Side-chain replacements in a minibinder against RlpA

RlpA is a bacterial endolytic peptidoglycan transglycosylase, an enzyme that cuts the glycan strands of the cell wall. The site considered here was a patch of strands, loops and a short stretch of helix, faced by a helical minibinder of 63 residues.

Target sequence, possibly one domain of the protein: MKNLLITLVTMTATMTTAVSAHANIASWYGGKFHGKRTASGEIFNQHGLTVASNTHKLGSKLKVTNRANGKSVIVRVTDRGGFAKYGRTLDLSKGAFQKIASLGTGAIKVDIEKLH

Starting binder: MSEEARRLARAMRRELRADGDITETDVEMVAALADRLLSGEATAREVYGQFRAYLELRREQRQ

Predicted starting complex, target first:
Amino acid sequence: MKNLLITLVTMTATMTTAVSAHANIASWYGGKFHGKRTASGEIFNQHGLTVASNTHKLGSKLKVTNRANGKSVIVRVTDRGGFAKYGRTLDLSKGAFQKIASLGTGAIKVDIEKLH
Amino acid sequence: MSEEARRLARAMRRELRADGDITETDVEMVAALADRLLSGEATAREVYGQFRAYLELRREQRQ
């Protein structure tokens, strides 16, 4: 009787990460802007799941992943301005940022995946 | 402006000047971050973390 060694063949899809020379950074904004109209025309709710961006189209959905812990949040692009002026910077709503980091960090390095 | 916000704004401007000439964008960023502290939207620690991220991007852009 042959002893059969069962080899678990795990299909590891080696992630082909899109390598960017520049990191994406996300900060957050809130309270002062709560109830004000955004660039999309929506009323900003600091507890919602939204983001300001100067590079992604208004209405787009982004999956934002915190590089330090792997936590993700899906947000809708509703606004412009702020930190978004600085290349690869996003400005998450307070509520969205809290899903993936402590507010006390102030800003985090992120990966961004456009969903649509 | 509270003493804490004024102290923070001075610290941020000092760091910006050490890295190079201060721009209009830099002034706007410092004012915005100080306002977040004054309004109670963020603590000094949170604001300074955001400032450090801004500095990192600014240094990259000035290469």
């Amino acid at each position: 009787m042959k002893n059969l060694l069962i080899t678990l063949v795990t299909m590891t899809a080696t992630m082909t990460t899109a390598v960017s020379a520049h990191a994406n950074i996300a900060s957050w904004y809130g309270g002062k802007f709560h109830g004000k109209r955004t660039a999309s025309g929506e009323i900003f709710n600091q507890h919602g799941l939204t983001v300001a961006s100067n590079t992604h189209k208004l209405g787009s959905k982004l999956k934002v992943t915190n590089r330090a812990n792997g936590k993700s949040v899906i947000v809708r692009v509703t606004d412009r301005g702020g930190f978004a002026k600085y290349g690869r910077t996003l400005d998450l709503s307070k509520g969205a940022f809290q899903k993936i980091a402590s507010l006390g960090t102030g800003a985090i390095k992120v990966d961004i995946e456009k969903l649509h | 402006m509270s003493e804490e916000a004024r102290r923070l704004a001075r610290a941020m401007r000092r760091e910006l000047r050490a890295d190079g000439d201060i721009t209009e964008t830099d002034v706007e960023m410092v004012a915005a971050l100080a306002d977040r502290l004054l309004s109670g939207e963020a603590t000094a620690r949170e604001v300074y973390g955001q400032f450090r991220a801004y500095l990192e991007l600014r240094r990259e852009q000035r290469q």

All structures and changes in binding described here were computed, and none was measured. At each step a script made several replacements in the running best, which at first was the starting binder. Replaced residues always belong to the binder.

The first step combined Met29→Gln and Arg36→Ile in helix 2. Met29 had rested against the target's Phe83 and Tyr86, and Arg36 had hydrogen-bonded to the backbone of the target's Trp28. The variant ranked worse and could not be placed reliably on the target. Glutamine is a more polar neighbour for aromatic rings, and an isoleucine side chain cannot donate a hydrogen bond, so either change may have contributed.

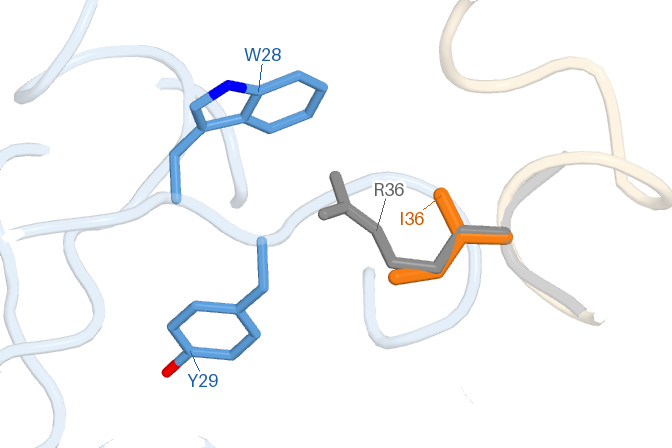
Arg36→Ile near the target's Trp28 and Tyr29, overlaid on the earlier pose, with the old side chain gray, the new one orange and target residues blue. Dashes in these pictures mark polar contacts in a single prediction; the description keeps to bonds found in a majority of the models.

Next came Thr25→Phe in helix 2 and Glu46→Tyr in helix 3. Thr25 had touched the target's Tyr86, while Glu46 had lain against its Trp28, Leu103 and Gly104. Predicted binding was reduced, and the model gave no dependable arrangement of the complex. One or both rings may have been too bulky for the available space.

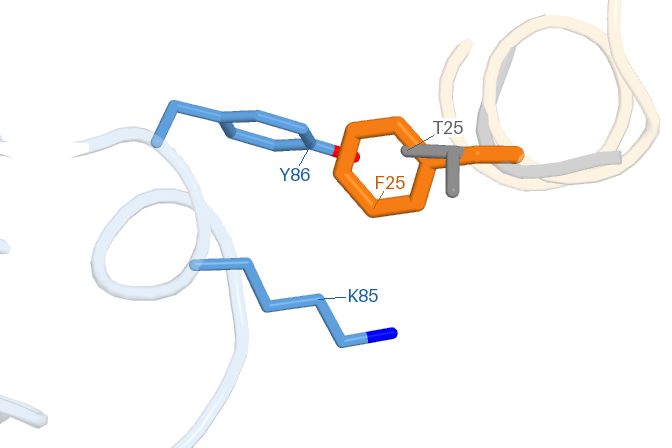
Thr25→Phe beside the target's Lys85 and Tyr86, overlaid on the earlier pose.

Step 3 made Glu28→Leu, Glu56→Gln and Leu57→Phe. The glutamates had formed salt bridges with the target's Lys85 and Lys109, respectively, and Leu57 had packed against its Ile25 and Thr89. This was a poorer predicted binder, with an uncertain position on the target. Removing the charges that complemented those lysines was a plausible cause, although the larger ring at 57 could also have mattered.

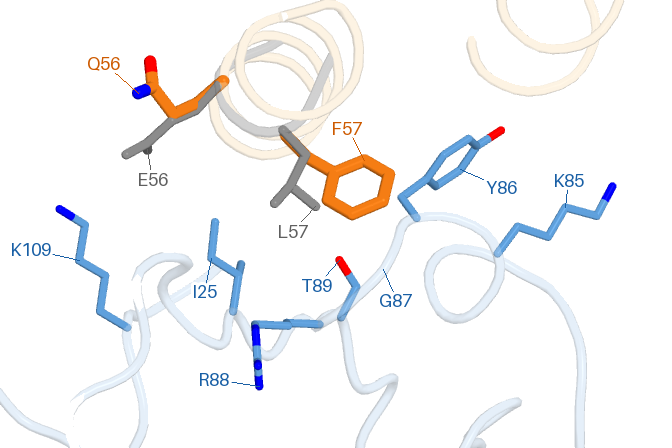
Leu57→Phe and Glu56→Gln with target residues including Ile25, Thr89 and Lys109, overlaid on the earlier pose.

In step 4, Arg36→Val was paired with Gln61→Trp. Arg36 had reached the backbone of the target's Trp28, whereas Gln61, near the end of helix 3, had only grazed its Tyr86. The pair was predicted to diminish binding and left the pose unresolved. Valine lacks arginine's reach and polarity, and any extra surface offered by tryptophan apparently did not compensate.

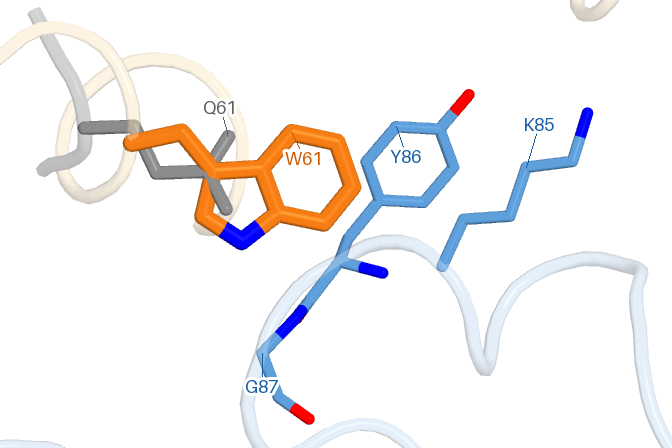
Gln61→Trp near the target's Lys85, Tyr86 and Gly87, overlaid on the earlier pose.

Step 5 introduced Gln50→Asp and Leu57→Met in helix 3. Gln50 had contacted the target's Ser27, Phe83 and Gly106 and hydrogen-bonded to the Gly106 backbone. Leu57 had met the target's Ile25 and Thr89. The design ranked worse, and no trustworthy pose emerged. Methionine is a fairly mild substitute for leucine, so suspicion fell on aspartate, which is shorter than glutamine, charged and without an amide donor.

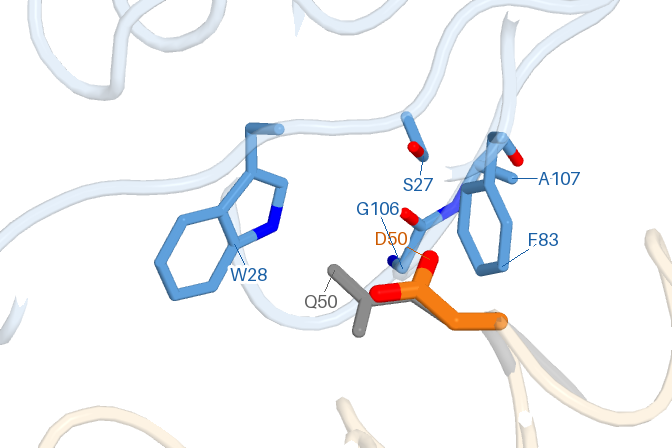
Gln50→Asp among the target's Ser27, Trp28, Phe83 and Gly106, overlaid on the earlier pose.

Arg45→Thr, Glu46→Tyr and Glu60→Ala followed, all in helix 3. Arg45 and Glu60 had merely brushed the target's Gly104 and His22, respectively, while Glu46 had packed against its Trp28, Leu103 and Gly104. Predicted binding fell, and the placement was unreliable. Tyr46 was shared with step 2, suggesting a poor fit for the ring, though it was never tested alone.

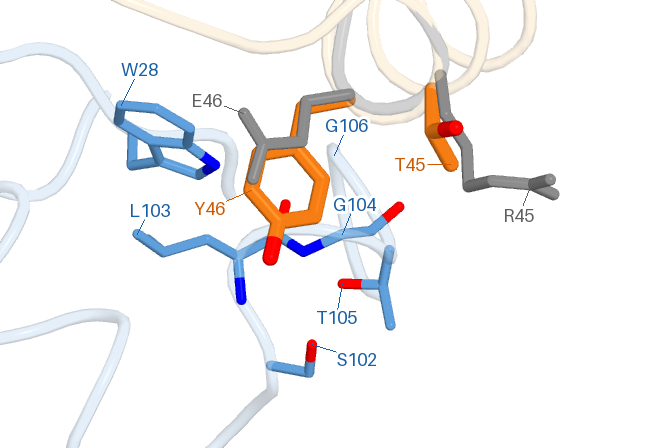
Glu46→Tyr and Arg45→Thr near the target's Trp28, Leu103 and Gly104, overlaid on the earlier pose.

Step 7 joined Arg36→Leu to Gln50→Met. The old side chains had hydrogen-bonded to the target backbone at Trp28 and Gly106, respectively. The result was a poorer predicted binder whose contacts could not be assigned with confidence. Methionine approximates glutamine in length, but neither new side chain could supply the old hydrogen bonds, which may have helped to orient the helices.

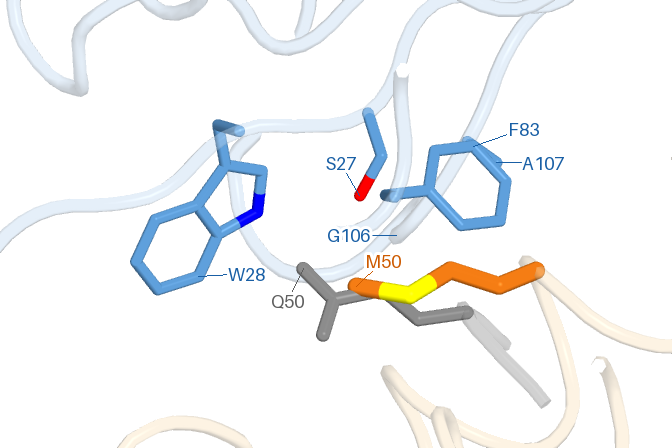
Gln50→Met with the target's Ser27, Trp28, Phe83 and Gly106.

Step 8 comprised Thr25→Asp, Leu38→Asp and Leu57→Ile. Thr25 had leaned on the target's Tyr86 and Leu57 on its Ile25 and Thr89, while Leu38 in helix 2 had made no lasting target contact. Predicted binding was essentially unchanged, and the starting binder remained the running best. Asp25 only skimmed Tyr86, Asp38 stayed clear of the target, and Ile57 retained the target's Ile25 but lost Thr89. These small packing losses seemed tolerable, though offsetting effects could not be excluded.

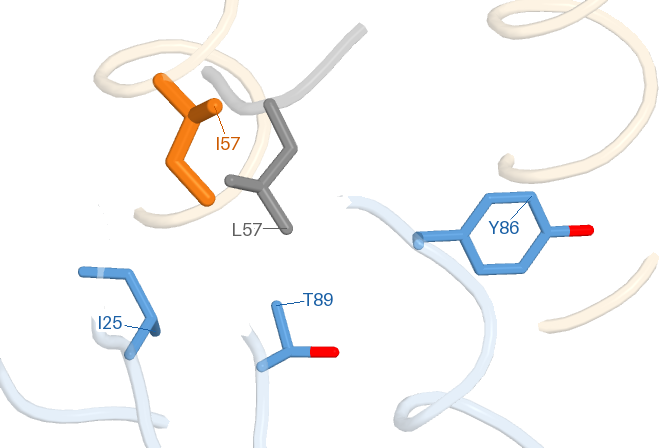
Leu57→Ile beside the target's Ile25, Tyr86 and Thr89.

Met29→Phe and Leu57→Tyr were tried in step 9. Met29 had adjoined the target's Phe83 and Tyr86, and Leu57 its Ile25 and Thr89. The variant ranked worse, with no well-defined pose. Aromatic rings can pack well on such surfaces, but they are broad and rigid, and here they may have fitted less easily than the aliphatic chains.

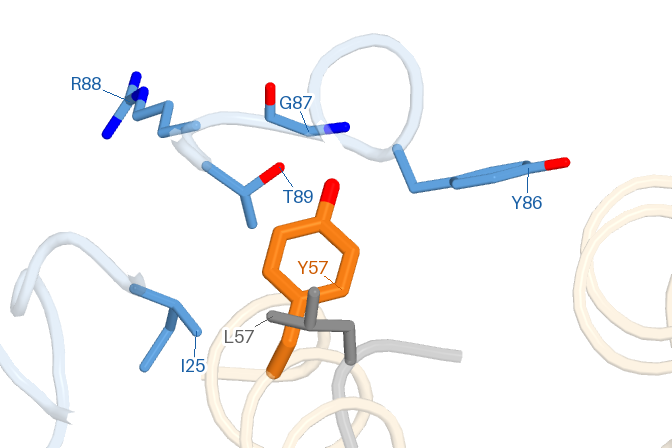
Leu57→Tyr near the target's Ile25, Tyr86, Gly87 and Thr89.

Step 10 made Arg36→Leu, Glu46→His and Gln50→Thr. Arg36 and Glu46 had both engaged the target's Trp28, and Gln50 had sat nearby against its Ser27, Phe83 and Gly106. Together the replacements were predicted to diminish binding, and the binder's position became doubtful. Threonine, although polar, probably lacked glutamine's reach, but with so much altered in one area no single cause could be identified.

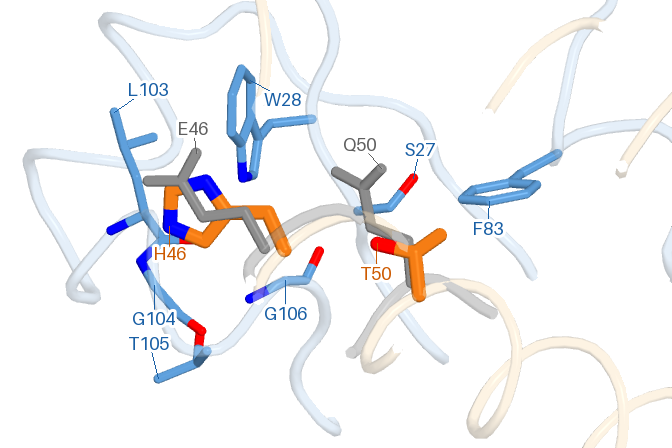
Glu46→His and Gln50→Thr near the target's Ser27, Trp28, Leu103 and Gly106, overlaid on the earlier pose.

In step 11 the replacements were Glu46→Arg and Glu60→Gly. Glu46 had lain on the target's Trp28, Leu103 and Gly104, and Glu60 had scarcely reached its His22. Predicted binding was reduced, and no credible pose was found. Like tyrosine and histidine, arginine added bulk at 46 and removed a negative charge, which may be unwelcome at a lysine-rich site. Glycine could also have loosened the helix.

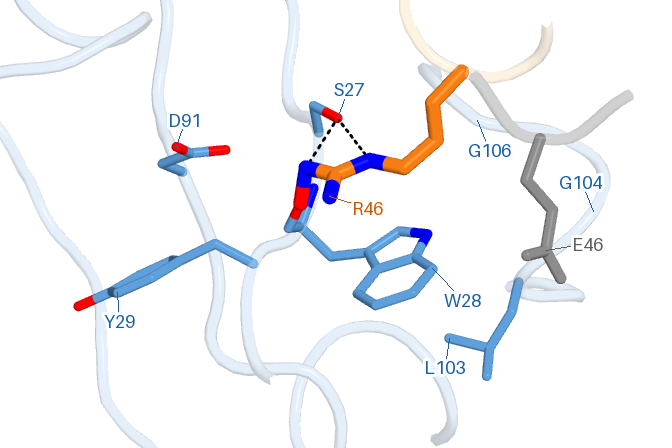
Glu46→Arg with target residues including Trp28, Leu103 and Gly104.

Step 12 paired Arg45→Glu with Leu57→Ala. Arg45 had made only glancing contact with the target's Gly104, whereas Leu57 had covered its Ile25 and Thr89. This design ranked worse and lacked a reliable placement. Alanine probably left the hydrophobic surface of the target's Ile25 poorly covered, although the charge reversal at 45 may have contributed.

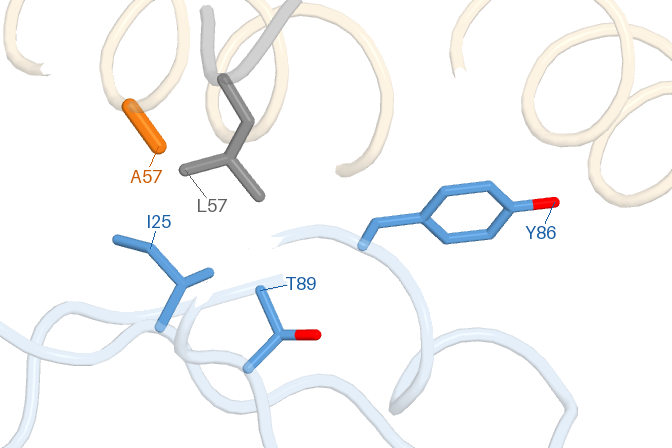
Leu57→Ala facing the target's Ile25, Tyr86 and Thr89.

Step 13 combined Glu28→Asp, Gln50→Tyr and Glu56→Gln. The glutamates had paired with the target's Lys85 and Lys109, and Gln50 had bonded to its Gly106 backbone. The combination was a poorer predicted binder, with the geometry of the complex left uncertain. A shortened acid, a neutralized acid and a large ring in place of an amide were all possible causes.

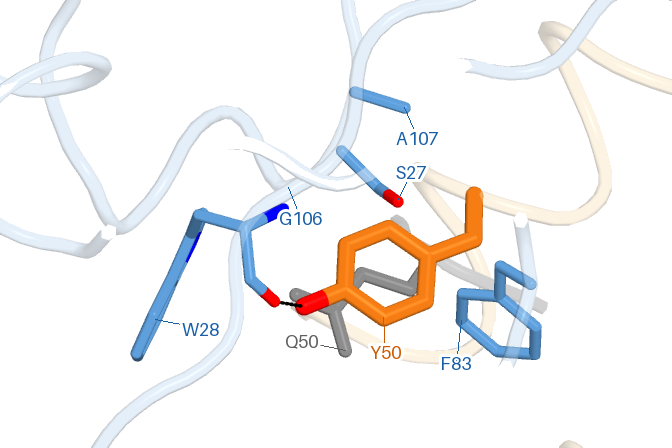
Gln50→Tyr among the target's Ser27, Trp28, Phe83 and Gly106.

Step 14 introduced Thr25→Ile and Glu41→Asp. Thr25 had touched the target's Tyr86, and Glu41, in the loop between helices 2 and 3, had hydrogen-bonded to the backbone of its Gly30. Predicted binding was greatly improved, and this design became the running best. The binder's Ile25 packed against the target's Lys85 as well as Tyr86. Asp41 settled against the target's Gly31 and Lys32 and hydrogen-bonded to the Lys32 backbone. Isoleucine keeps threonine's branched shape with more hydrocarbon, which probably suited the tyrosine ring and lysine stem, while the shorter acid may have let the loops approach more closely.

The pose also shifted. The binder's Ala53 gained contact with the target's Ala107, and its Glu60 formed a salt bridge with Lys109. Meanwhile Met29 left the target's Phe83, Glu46 left Gly104, and Arg36 lost its hydrogen bond to Trp28, so that bond was evidently dispensable in this arrangement. The gain could not be assigned to either replacement alone.

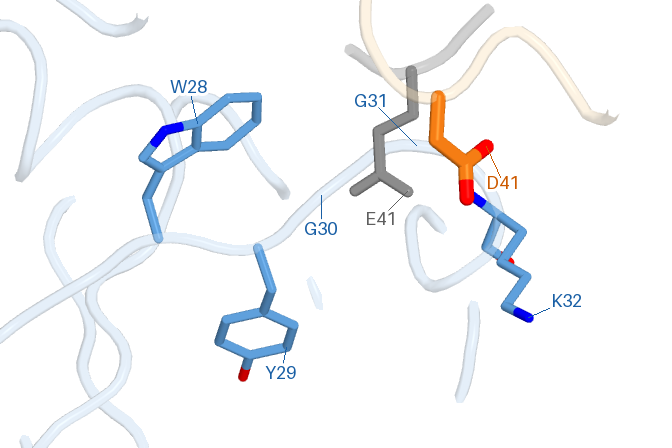
Glu41→Asp beside the target's Gly30, Gly31 and Lys32.

Step 15 made Asp19→Ala in helix 1 and Ile22→Val in the following loop. Neither old residue had maintained contact with the target. The variant ranked better, and both replacements were carried forward. Neither new residue made steady target contact, so the contacts did not explain the gain. An effect on the binder's own fold was possible, since alanine favors helices more than aspartate does.

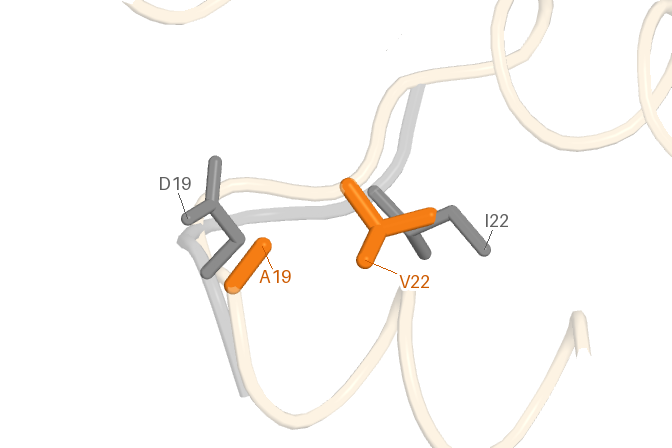
Asp19→Ala and Ile22→Val, with no target residue close enough to be drawn.

Step 16 brought Glu15→Arg in helix 1, Ser39→Asp in helix 2 and Leu57→Ile. Glu15 and Ser39 had no persistent target contacts, and Leu57 by now lay against the target's Ile25 and Gly87. The set was predicted to boost binding and became the running best. Arg15 remained away from the target, and Ile57 kept leucine's partners. Asp39 formed a salt bridge with the target's Lys32, which the binder's Asp35 relinquished. The binder's Gln50 also gained packing against the target's Trp28, and Gln61 hydrogen-bonded to its Gly87 backbone. Asp39 may have been the better-placed partner for the lysine. Ile57 had also appeared in the neutral step 8, so it could be called tolerated but not clearly beneficial.

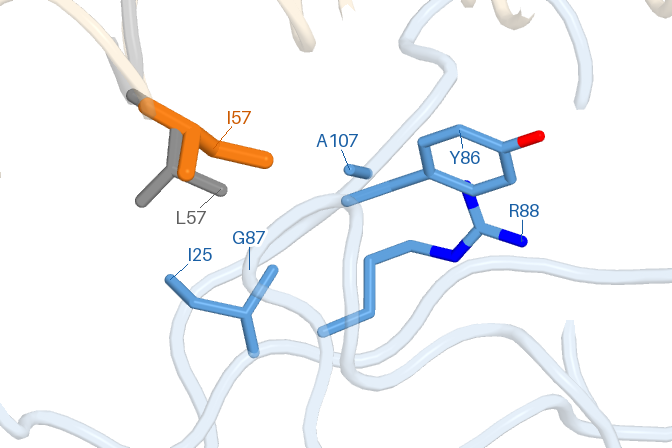
Leu57→Ile near the target's Ile25, Tyr86 and Gly87.

Step 17 tested Ile25→Ala and Glu28→Asp. The binder's Ile25 had packed on the target's Lys85 and Tyr86. Glu28 had formed a salt bridge with Lys85 while both hydrogen-bonding to and resting against Tyr86. The variant ranked far worse, and its pose could no longer be trusted. Both replacements shortened side chains facing the same target loop, suggesting that reach mattered there and that preserving the charge was not enough.

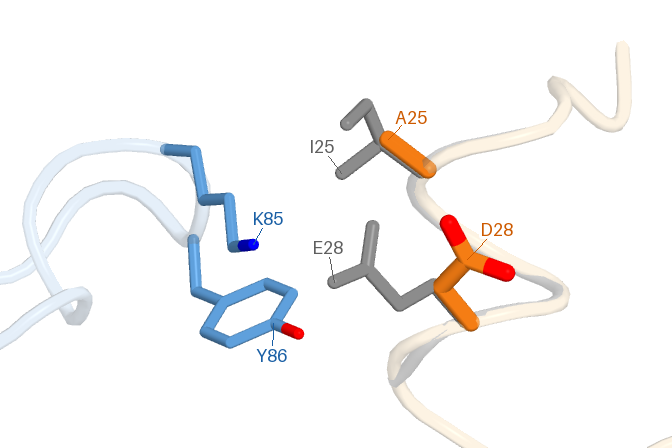
Glu28→Asp and Ile25→Ala opposite the target's Lys85 and Tyr86, overlaid on the earlier pose.

The design from step 16 was therefore the overall best. It carried Glu15→Arg, Asp19→Ala, Ile22→Val, Thr25→Ile, Ser39→Asp, Glu41→Asp and Leu57→Ile, and it was a far better predicted binder than the start, with a confidently modelled interface.

Final binder: MSEEARRLARAMRRRLRAAGDVTEIDVEMVAALADRLLDGDATAREVYGQFRAYLEIRREQRQ

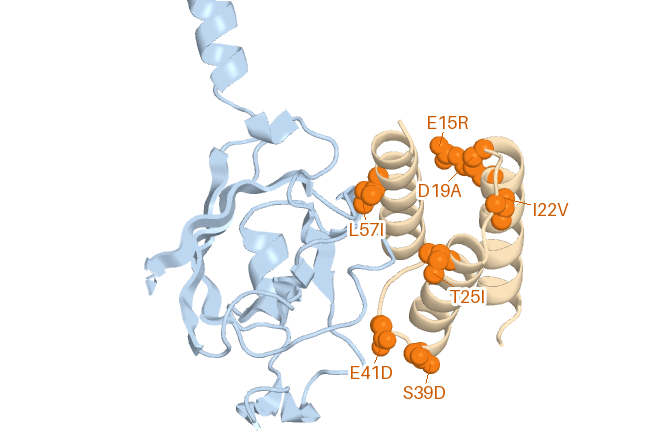
The whole final complex, with the target pale blue, the binder pale orange and side chains that differ from the start shown as orange spheres.

Against this target, the predictions favored close packing around its Lys85 and Tyr86, supplied by a branched hydrophobic residue at binder position 25, a full-length glutamate at 28, Met29 and Tyr54. They favored acids at 39 and 41 for the target's Lys32 loop, and Glu60 opposite its Lys109. Around the target's Trp28, they favored keeping Arg36, Ala42, Glu46 and Gln50, whose amide hydrogen-bonded to the target's Ser27 and Trp28 backbone in the final model. Small Ala53 lay against the target's Gly106 and Ala107, leucine or isoleucine at 57 covered its Ile25, and Gln61 reached its Gly87 backbone.

The predictions disfavored new aromatic rings at 25, 29, 46, 50 and 57, aliphatic residues at 36, any tested substitute for Glu28, Glu46 or Gln50, and alanine at 25 or 57. Because replacements always came in groups, and most were tried only on the starting pose, these preferences remained inferences about the individual positions.